Researcher: The target is a bacterial phage-related protein, possibly a single domain of it, and the binder is a nanobody, numbered sequentially along its chain.

Target: MNAKIDEELMALPEDMRARFSRIAFLIEEMSLERIREPHVKHLYGSLWEIRMTSRTGIGRALYVVTAEKNVVVVRAFVKKTRKTPRHEIGLALERAKEVLR

Starting nanobody: QVQLVESGGGLVQAGGSLRLSCAASRRTSSIARMAWFRQAPGKEREFVAKIRLVGGLTTYGDSVKGRFTISRDKGKNTVYLQMDSLKPEDTAVYYCAAGGPTFIRRYPSAFAYWGQGTQVTVSS

Folding the sequences together gives this model.
Amino acid sequence: MNAKIDEELMALPEDMRARFSRIAFLIEEMSLERIREPHVKHLYGSLWEIRMTSRTGIGRALYVVTAEKNVVVVRAFVKKTRKTPRHEIGLALERAKEVLR
Amino acid sequence: QVQLVESGGGLVQAGGSLRLSCAASRRTSSIARMAWFRQAPGKEREFVAKIRLVGGLTTYGDSVKGRFTISRDKGKNTVYLQMDSLKPEDTAVYYCAAGGPTFIRRYPSAFAYWGQGTQVTVSS
Repeated sequence: MNAKIDEELMALPEDMRARFSRIAFLIEEMSLERIREPHVKHLYGSLWEIRMTSRTGIGRALYVVTAEKNVVVVRAFVKKTRKTPRHEIGLALERAKEVLR
Repeated sequence: QVQLVESGGGLVQAGGSLRLSCAASRRTSSIARMAWFRQAPGKEREFVAKIRLVGGLTTYGDSVKGRFTISRDKGKNTVYLQMDSLKPEDTAVYYCAAGGPTFIRRYPSAFAYWGQGTQVTVSS
């Protein structure tokens, strides 16, 4: 699973990958309670999203926080609308079960 | 798989400098972060420094901030740790670690690949 998600993140356009890197850096450096919009947003259940919007598109990385306080991406994609599609949430929640075990 | 090889460790007097290197022996597109950890005898592994390869963003542990500098070799998955103003308390085995973009935190569990370590000994 981790290799597949790594590939999804690395397949994002270069500008979105740069934004992801900066937001991931902020997450690493700040307490999770201090990270707010517009960088991250609670999405559904245990899922949060990193928002990588650029002039060329809307990128999202969906993540969960483990008991050990690791922040783990479970899905990354480019979307065509403002709302995260329901099927992306479903896939991310399925993957999250393996991570949160 | 990725194999990490550290070099540059050794014996140095307090106040001196050393430069550590860590190279990935095999490239993978999934390496997004590289870091240094250290472990002194009888102590837990301690975070030293990290760099995100996209953007070159760096983070340092409090005990080394201002004395150590992490940098990277553009075009390769190689990082360096320049250690200045060394103290006997810096004596430890230094480990290189690497991880993909999926895990975001700097805890050891967030890194998939580890080197064998290189000894740094700082004499008074």

Where does the nanobody sit?

Modeller: It covers a site made of helices and a neighboring strand. CDR2 lies along the target helix carrying S21, F25 and E28, while CDR3 reaches the helix around D6 and the strand around V71. Every structure and outcome here is a computer prediction, not a measurement.

Researcher: Take R105->G in CDR3. The arginine packs against target L32, N70 and V71. What happens without it?

Modeller: The mutation is computed to be favorable, and this becomes the working design. G105 gives up that packing but makes a backbone hydrogen bond to target E28. Glycine's flexibility probably lets the loop settle against the helix.

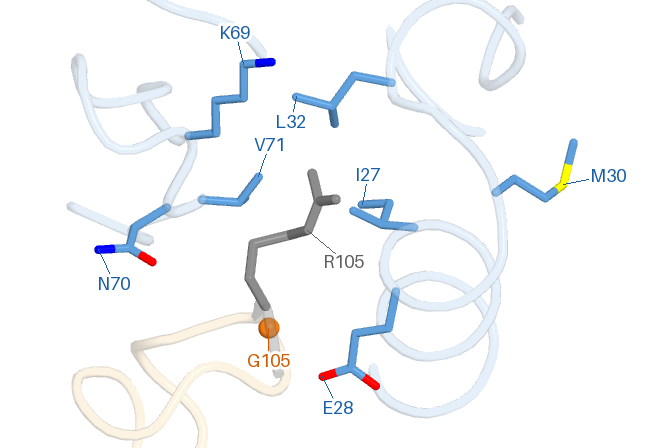
R105->G beside target E28, L32, N70 and V71, with the old side chain gray, the new one orange and target residues blue. In every panel, a dashed line is a polar contact in that particular model; the text counts only contacts that most of the models share.

Researcher: What about V54->I with L57->Y in CDR2? The valine touches target A18 and S21, and the leucine touches F25.

Modeller: The pair is predicted to be helpful, so both join G105 in the working design. I54 keeps the valine's contacts, including a backbone hydrogen bond to target S21, and adds R17. Y57 spreads across target S21, R22 and F25. The larger side chains seem to cover the helix better, though neither can take the credit alone.

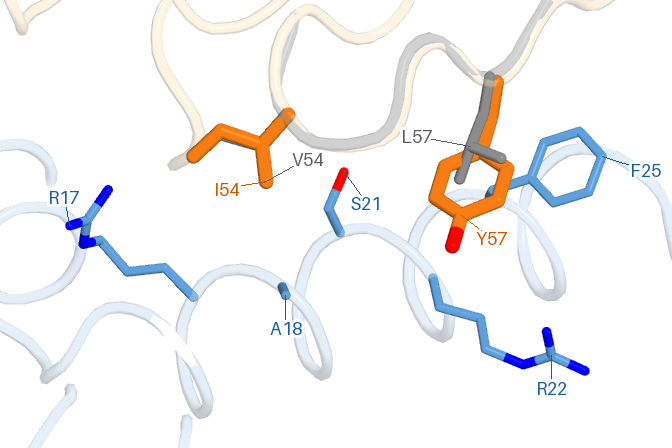
V54->I and L57->Y with target R17, A18, S21, R22 and F25.

Researcher: In CDR3, Y107 rests against target N70. How does Y107->S fare?

Modeller: It is predicted to be harmless, but with no gain the tyrosine stays. Serine hydrogen-bonds to target N70, perhaps trading one modest contact for another.

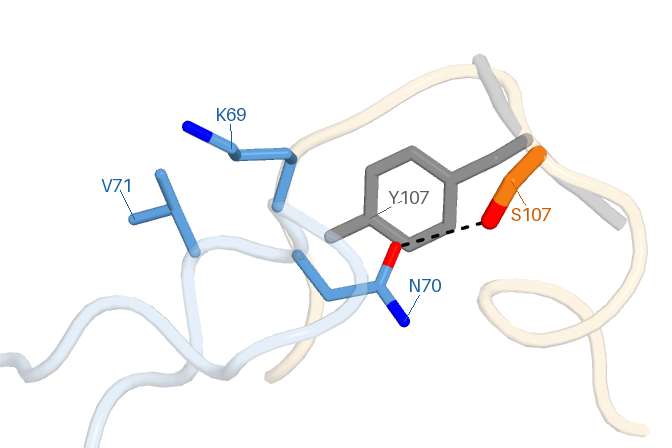
Y107->S near target K69, N70 and V71.

Researcher: In the working design, F103 of CDR3 packs against target N2 and V72. And F103->Y?

Modeller: That is computed to be neutral, and F103 remains. Tyrosine keeps target V72 and touches N70 in place of N2. The ring apparently does the same job with or without a hydroxyl.

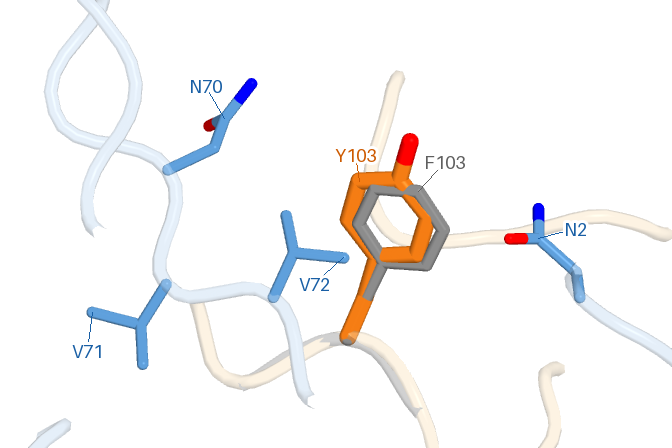
F103->Y with target N2, N70 and V72.

Researcher: Consider Y57->I, where the tyrosine lies over target S21, R22 and F25.

Modeller: The mutation is predicted to be very harmful and is dropped. Isoleucine keeps target S21 and F25 but loses R22. Elsewhere in CDR2, K50, R52 and I54 lose their packing on target E28, F25 and A18 respectively, although I54 gains M10. A short, branched side chain probably cannot replace the broad ring, and the loop seems to shift.

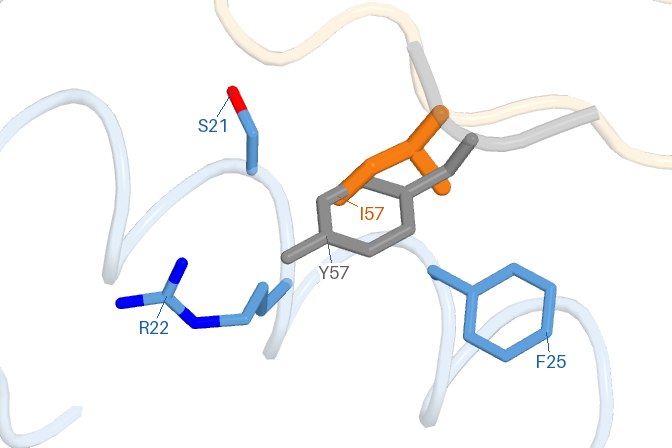
Y57->I with target S21, R22 and F25.

Researcher: Suppose Y57->R comes with T102->S. Besides the tyrosine's helix contacts, this involves a CDR3 threonine that packs on target I5 and hydrogen-bonds to N2, D6 and V73.

Modeller: Together they are computed to be unfavorable, and neither is kept. R57 loses target S21 and brings its positive charge close to R22. S102 loses the hydrogen bonds to the backbone of target N2 and D6, while keeping the rest. Either change could be responsible, and new salt bridges to target E28 and E29 do not compensate.

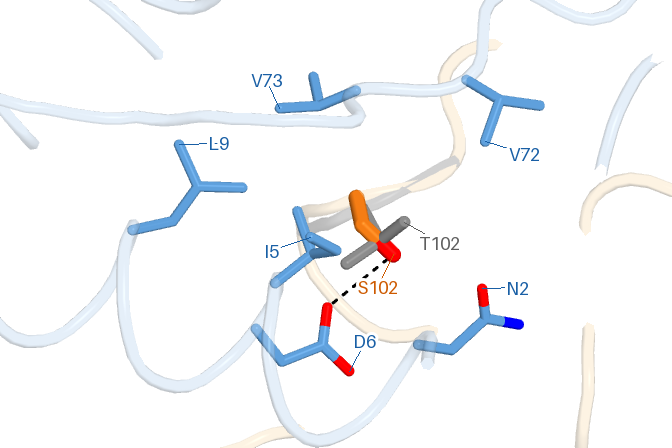
T102->S with target N2, I5, D6 and V73.

Researcher: What does F103->P do, replacing the ring that lies on target N2 and V72?

Modeller: It is predicted to be harmful, so the phenylalanine stays. Proline loses both contacts and only grazes target V71. Its rigidity may also disturb the neighboring binder residues T102 and I104, whose backbones pair with the target strand.

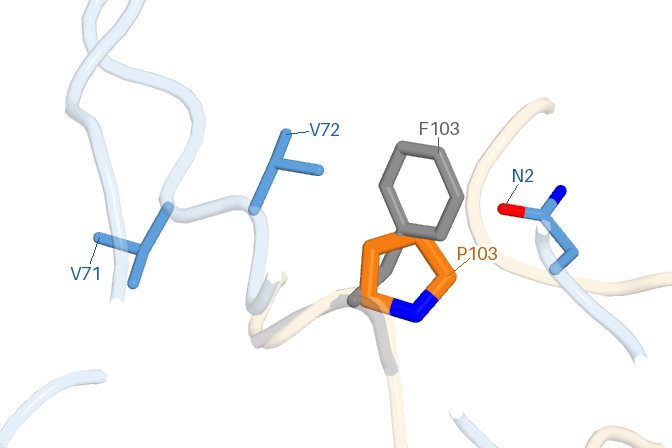
F103->P near target N2, V71 and V72.

Researcher: How about S29->D in CDR1 with G100->L in CDR3? The serine just brushes target M10, and the glycine hardly reaches D6.

Modeller: This design is computed to be unfavorable and is set aside. D29 remains marginal. L100 packs on target D6, but binder T102 loses its packing on I5 and its bond to the D6 backbone, and binder Y57 loses S21. The leucine may crowd the loop, although this pair alone cannot establish that.

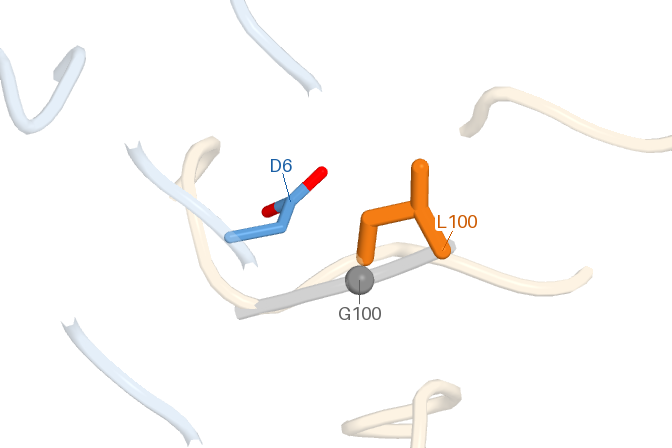
G100->L next to target D6.

Researcher: S30 in CDR1 has only a glancing contact with target D6. Does S30->T matter?

Modeller: The prediction is that it is harmless, and the working design is unchanged. Threonine packs on target D6, but this peripheral contact seems to add little.

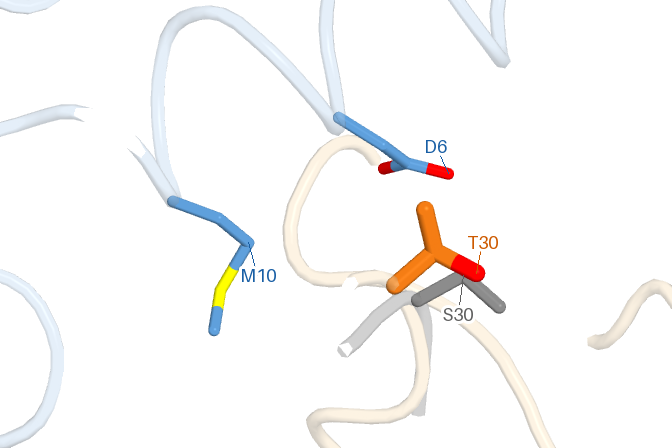
S30->T near target D6 and M10.

Researcher: And S29->D by itself, at that faint contact with target M10?

Modeller: It is computed to be neutral and is not adopted. Aspartate makes the same faint contact. This points to G100->L as the likely problem in the earlier pair.

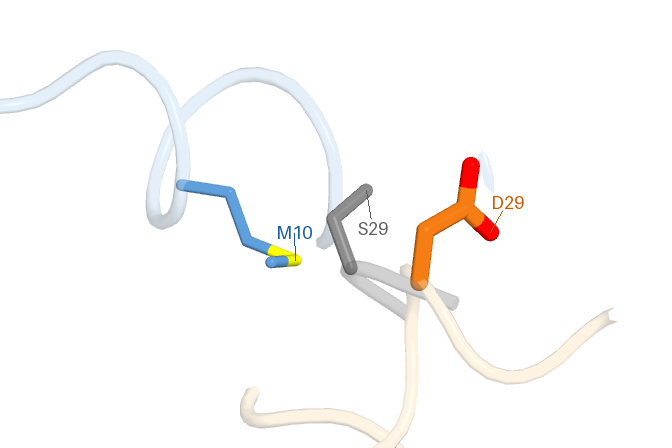
S29->D near target M10.

Researcher: What if Y107->W puts a larger ring where tyrosine meets target N70?

Modeller: This is predicted to be harmless, with no advantage over Y107, which stays. Tryptophan also packs on target N70, so its extra surface finds no new partner.

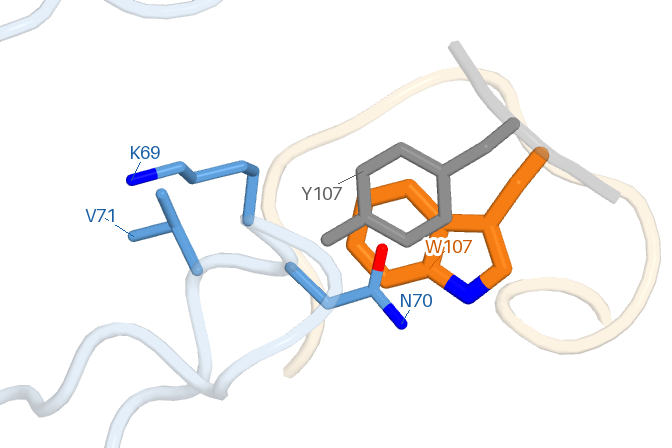
Y107->W beside target K69, N70 and V71.

Researcher: Y107->G removes the side chain that touches target N70. What follows?

Modeller: The mutation is computed to be neutral, and the working design stands. Glycine has no lasting contact with the target. Since serine, tryptophan and glycine all fare alike, this side chain probably contributes little.

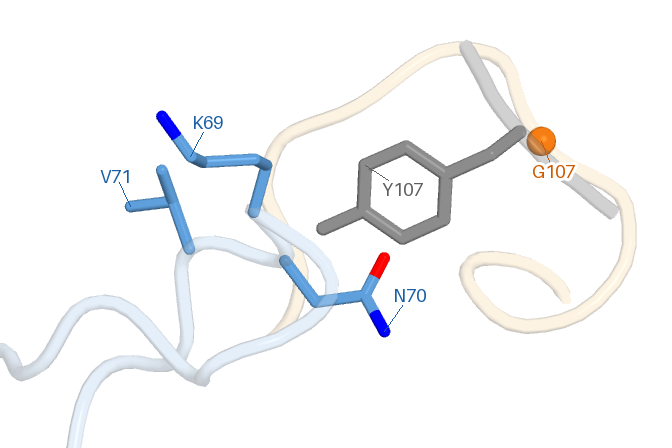
Y107->G near target K69, N70 and V71.

Researcher: I104 in CDR3 sits among target F20, A24, I27, E28 and V71, and pairs its backbone with V71. What about I104->M?

Modeller: Methionine is predicted to be harmful, so I104 is retained. It keeps all those contacts and even reaches target I50, so the contacts do not explain the result. Possibly the stiffer, branched isoleucine better suits this pocket and the strand-like backbone.

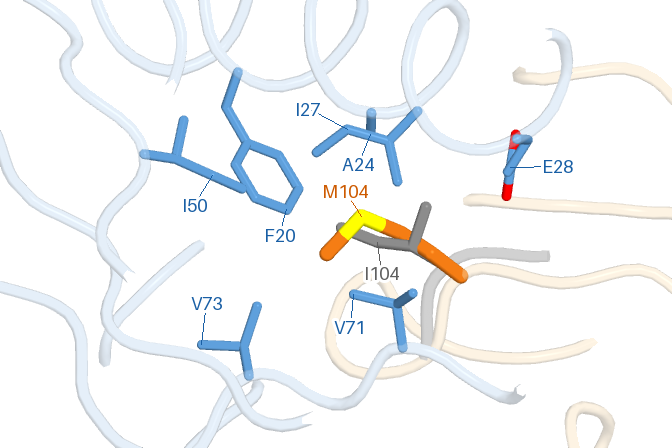
I104->M among target F20, A24, I27, E28, I50 and V71.

Researcher: Now combine S29->D, at the edge by target M10, with F103->L, where the ring touches target N2 and V72.

Modeller: The combination is computed to be neutral and is not carried forward. D29 still only skims target M10. L103 keeps target V72, while binder T102 gains packing on N2 and V73. A sizeable nonpolar side chain appears sufficient at 103, even without a ring.

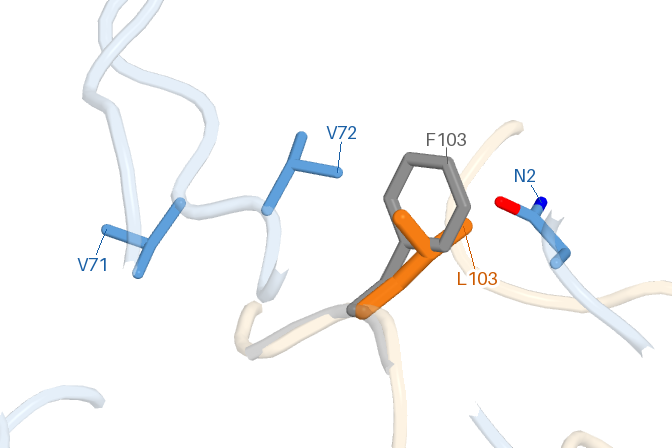
F103->L with target N2, V71 and V72.

Researcher: How does F103->Q compare, at the same contacts with target N2 and V72?

Modeller: It is computed to be unfavorable, and F103 stays. Glutamine still touches target V72 but loses N2, and binder T102 loses some of its hydrogen bonding to D6. Leucine also loses N2, so the likelier cause is a polar amide that sits poorly on valine and unsettles the loop.

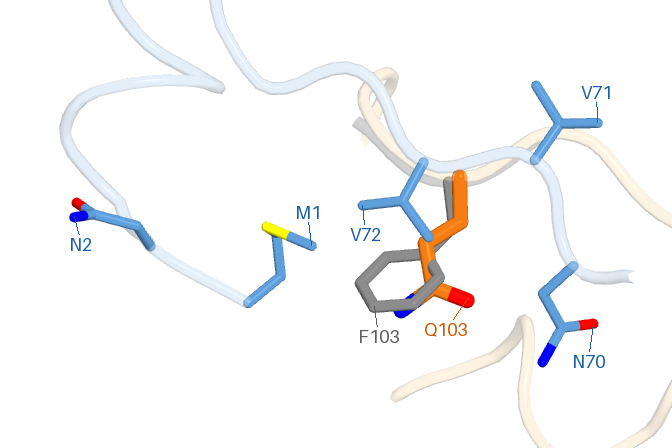
F103->Q with target N2 and V72.

Researcher: Take I54->R with S109->M. The isoleucine packs on target R17, A18 and S21, and the CDR3 serine hydrogen-bonds to N70.

Modeller: These are predicted to be harmful together, and both are dropped. R54 keeps the helix contacts and gains a salt bridge to target E14, but lies close to the like-charged R17. M109 replaces the hydrogen bond to target N70 with packing. The repulsion, the lost bond or both could account for the result.

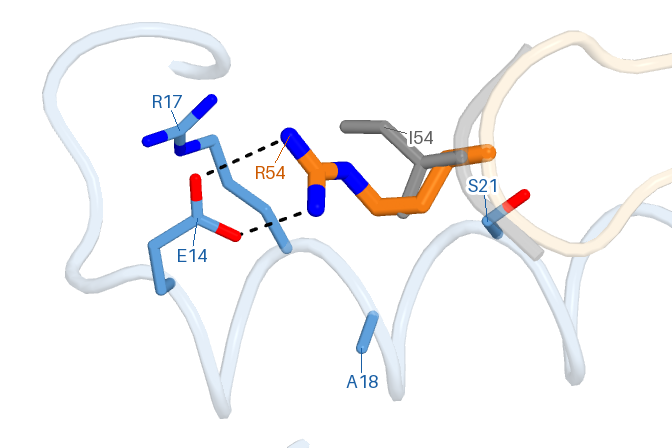
I54->R with target E14, R17, A18 and S21.

Researcher: Which design comes out best overall?

Modeller: The working design with V54->I, L57->Y and R105->G. It is computed to be far more favorable than the start, with a confidently predicted interface.

Final nanobody: QVQLVESGGGLVQAGGSLRLSCAASRRTSSIARMAWFRQAPGKEREFVAKIRLIGGYTTYGDSVKGRFTISRDKGKNTVYLQMDSLKPEDTAVYYCAAGGPTFIGRYPSAFAYWGQGTQVTVSS

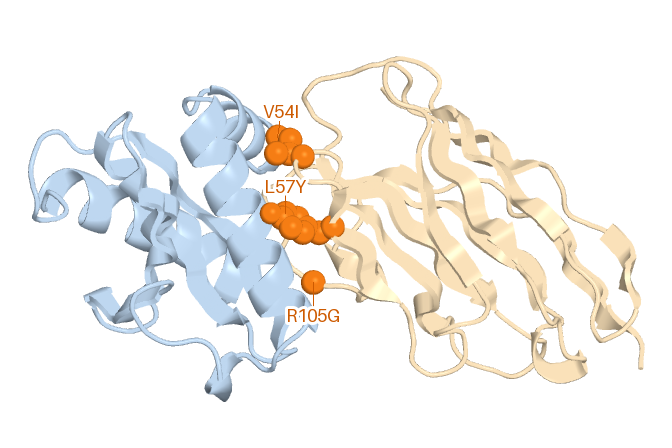
The final complex, with the target pale blue, the binder pale orange and the side chains that differ from the start as orange spheres.

Researcher: So what does this target want from a binder?

Modeller: The predictions favor a CDR3 whose backbone pairs with target V71 and V73. Binder T102 hydrogen-bonds around target D6, position 103 needs an aromatic or sizeable nonpolar side chain over V72, and isoleucine at 104 fills the pocket by F20 and I27. Glycine suits 105, where the backbone reaches target E28, and appears preferable at 100.

In CDR2, they favor isoleucine at 54 together with tyrosine at 57, covering the target helix from R17 to F25. Binder K50 and R52 form salt bridges to target E28, and T59 and S109 hydrogen-bond to E29 and N70, though none of these is varied alone. Binder positions 29, 30 and 107 look tolerant.

The choices to avoid are isoleucine at 57 above all, proline or glutamine at 103, methionine at 104 and probably bulk at 100. Arginine at 54 or 57, beside the target's own arginines, is also suspect, though it appears only alongside other mutations.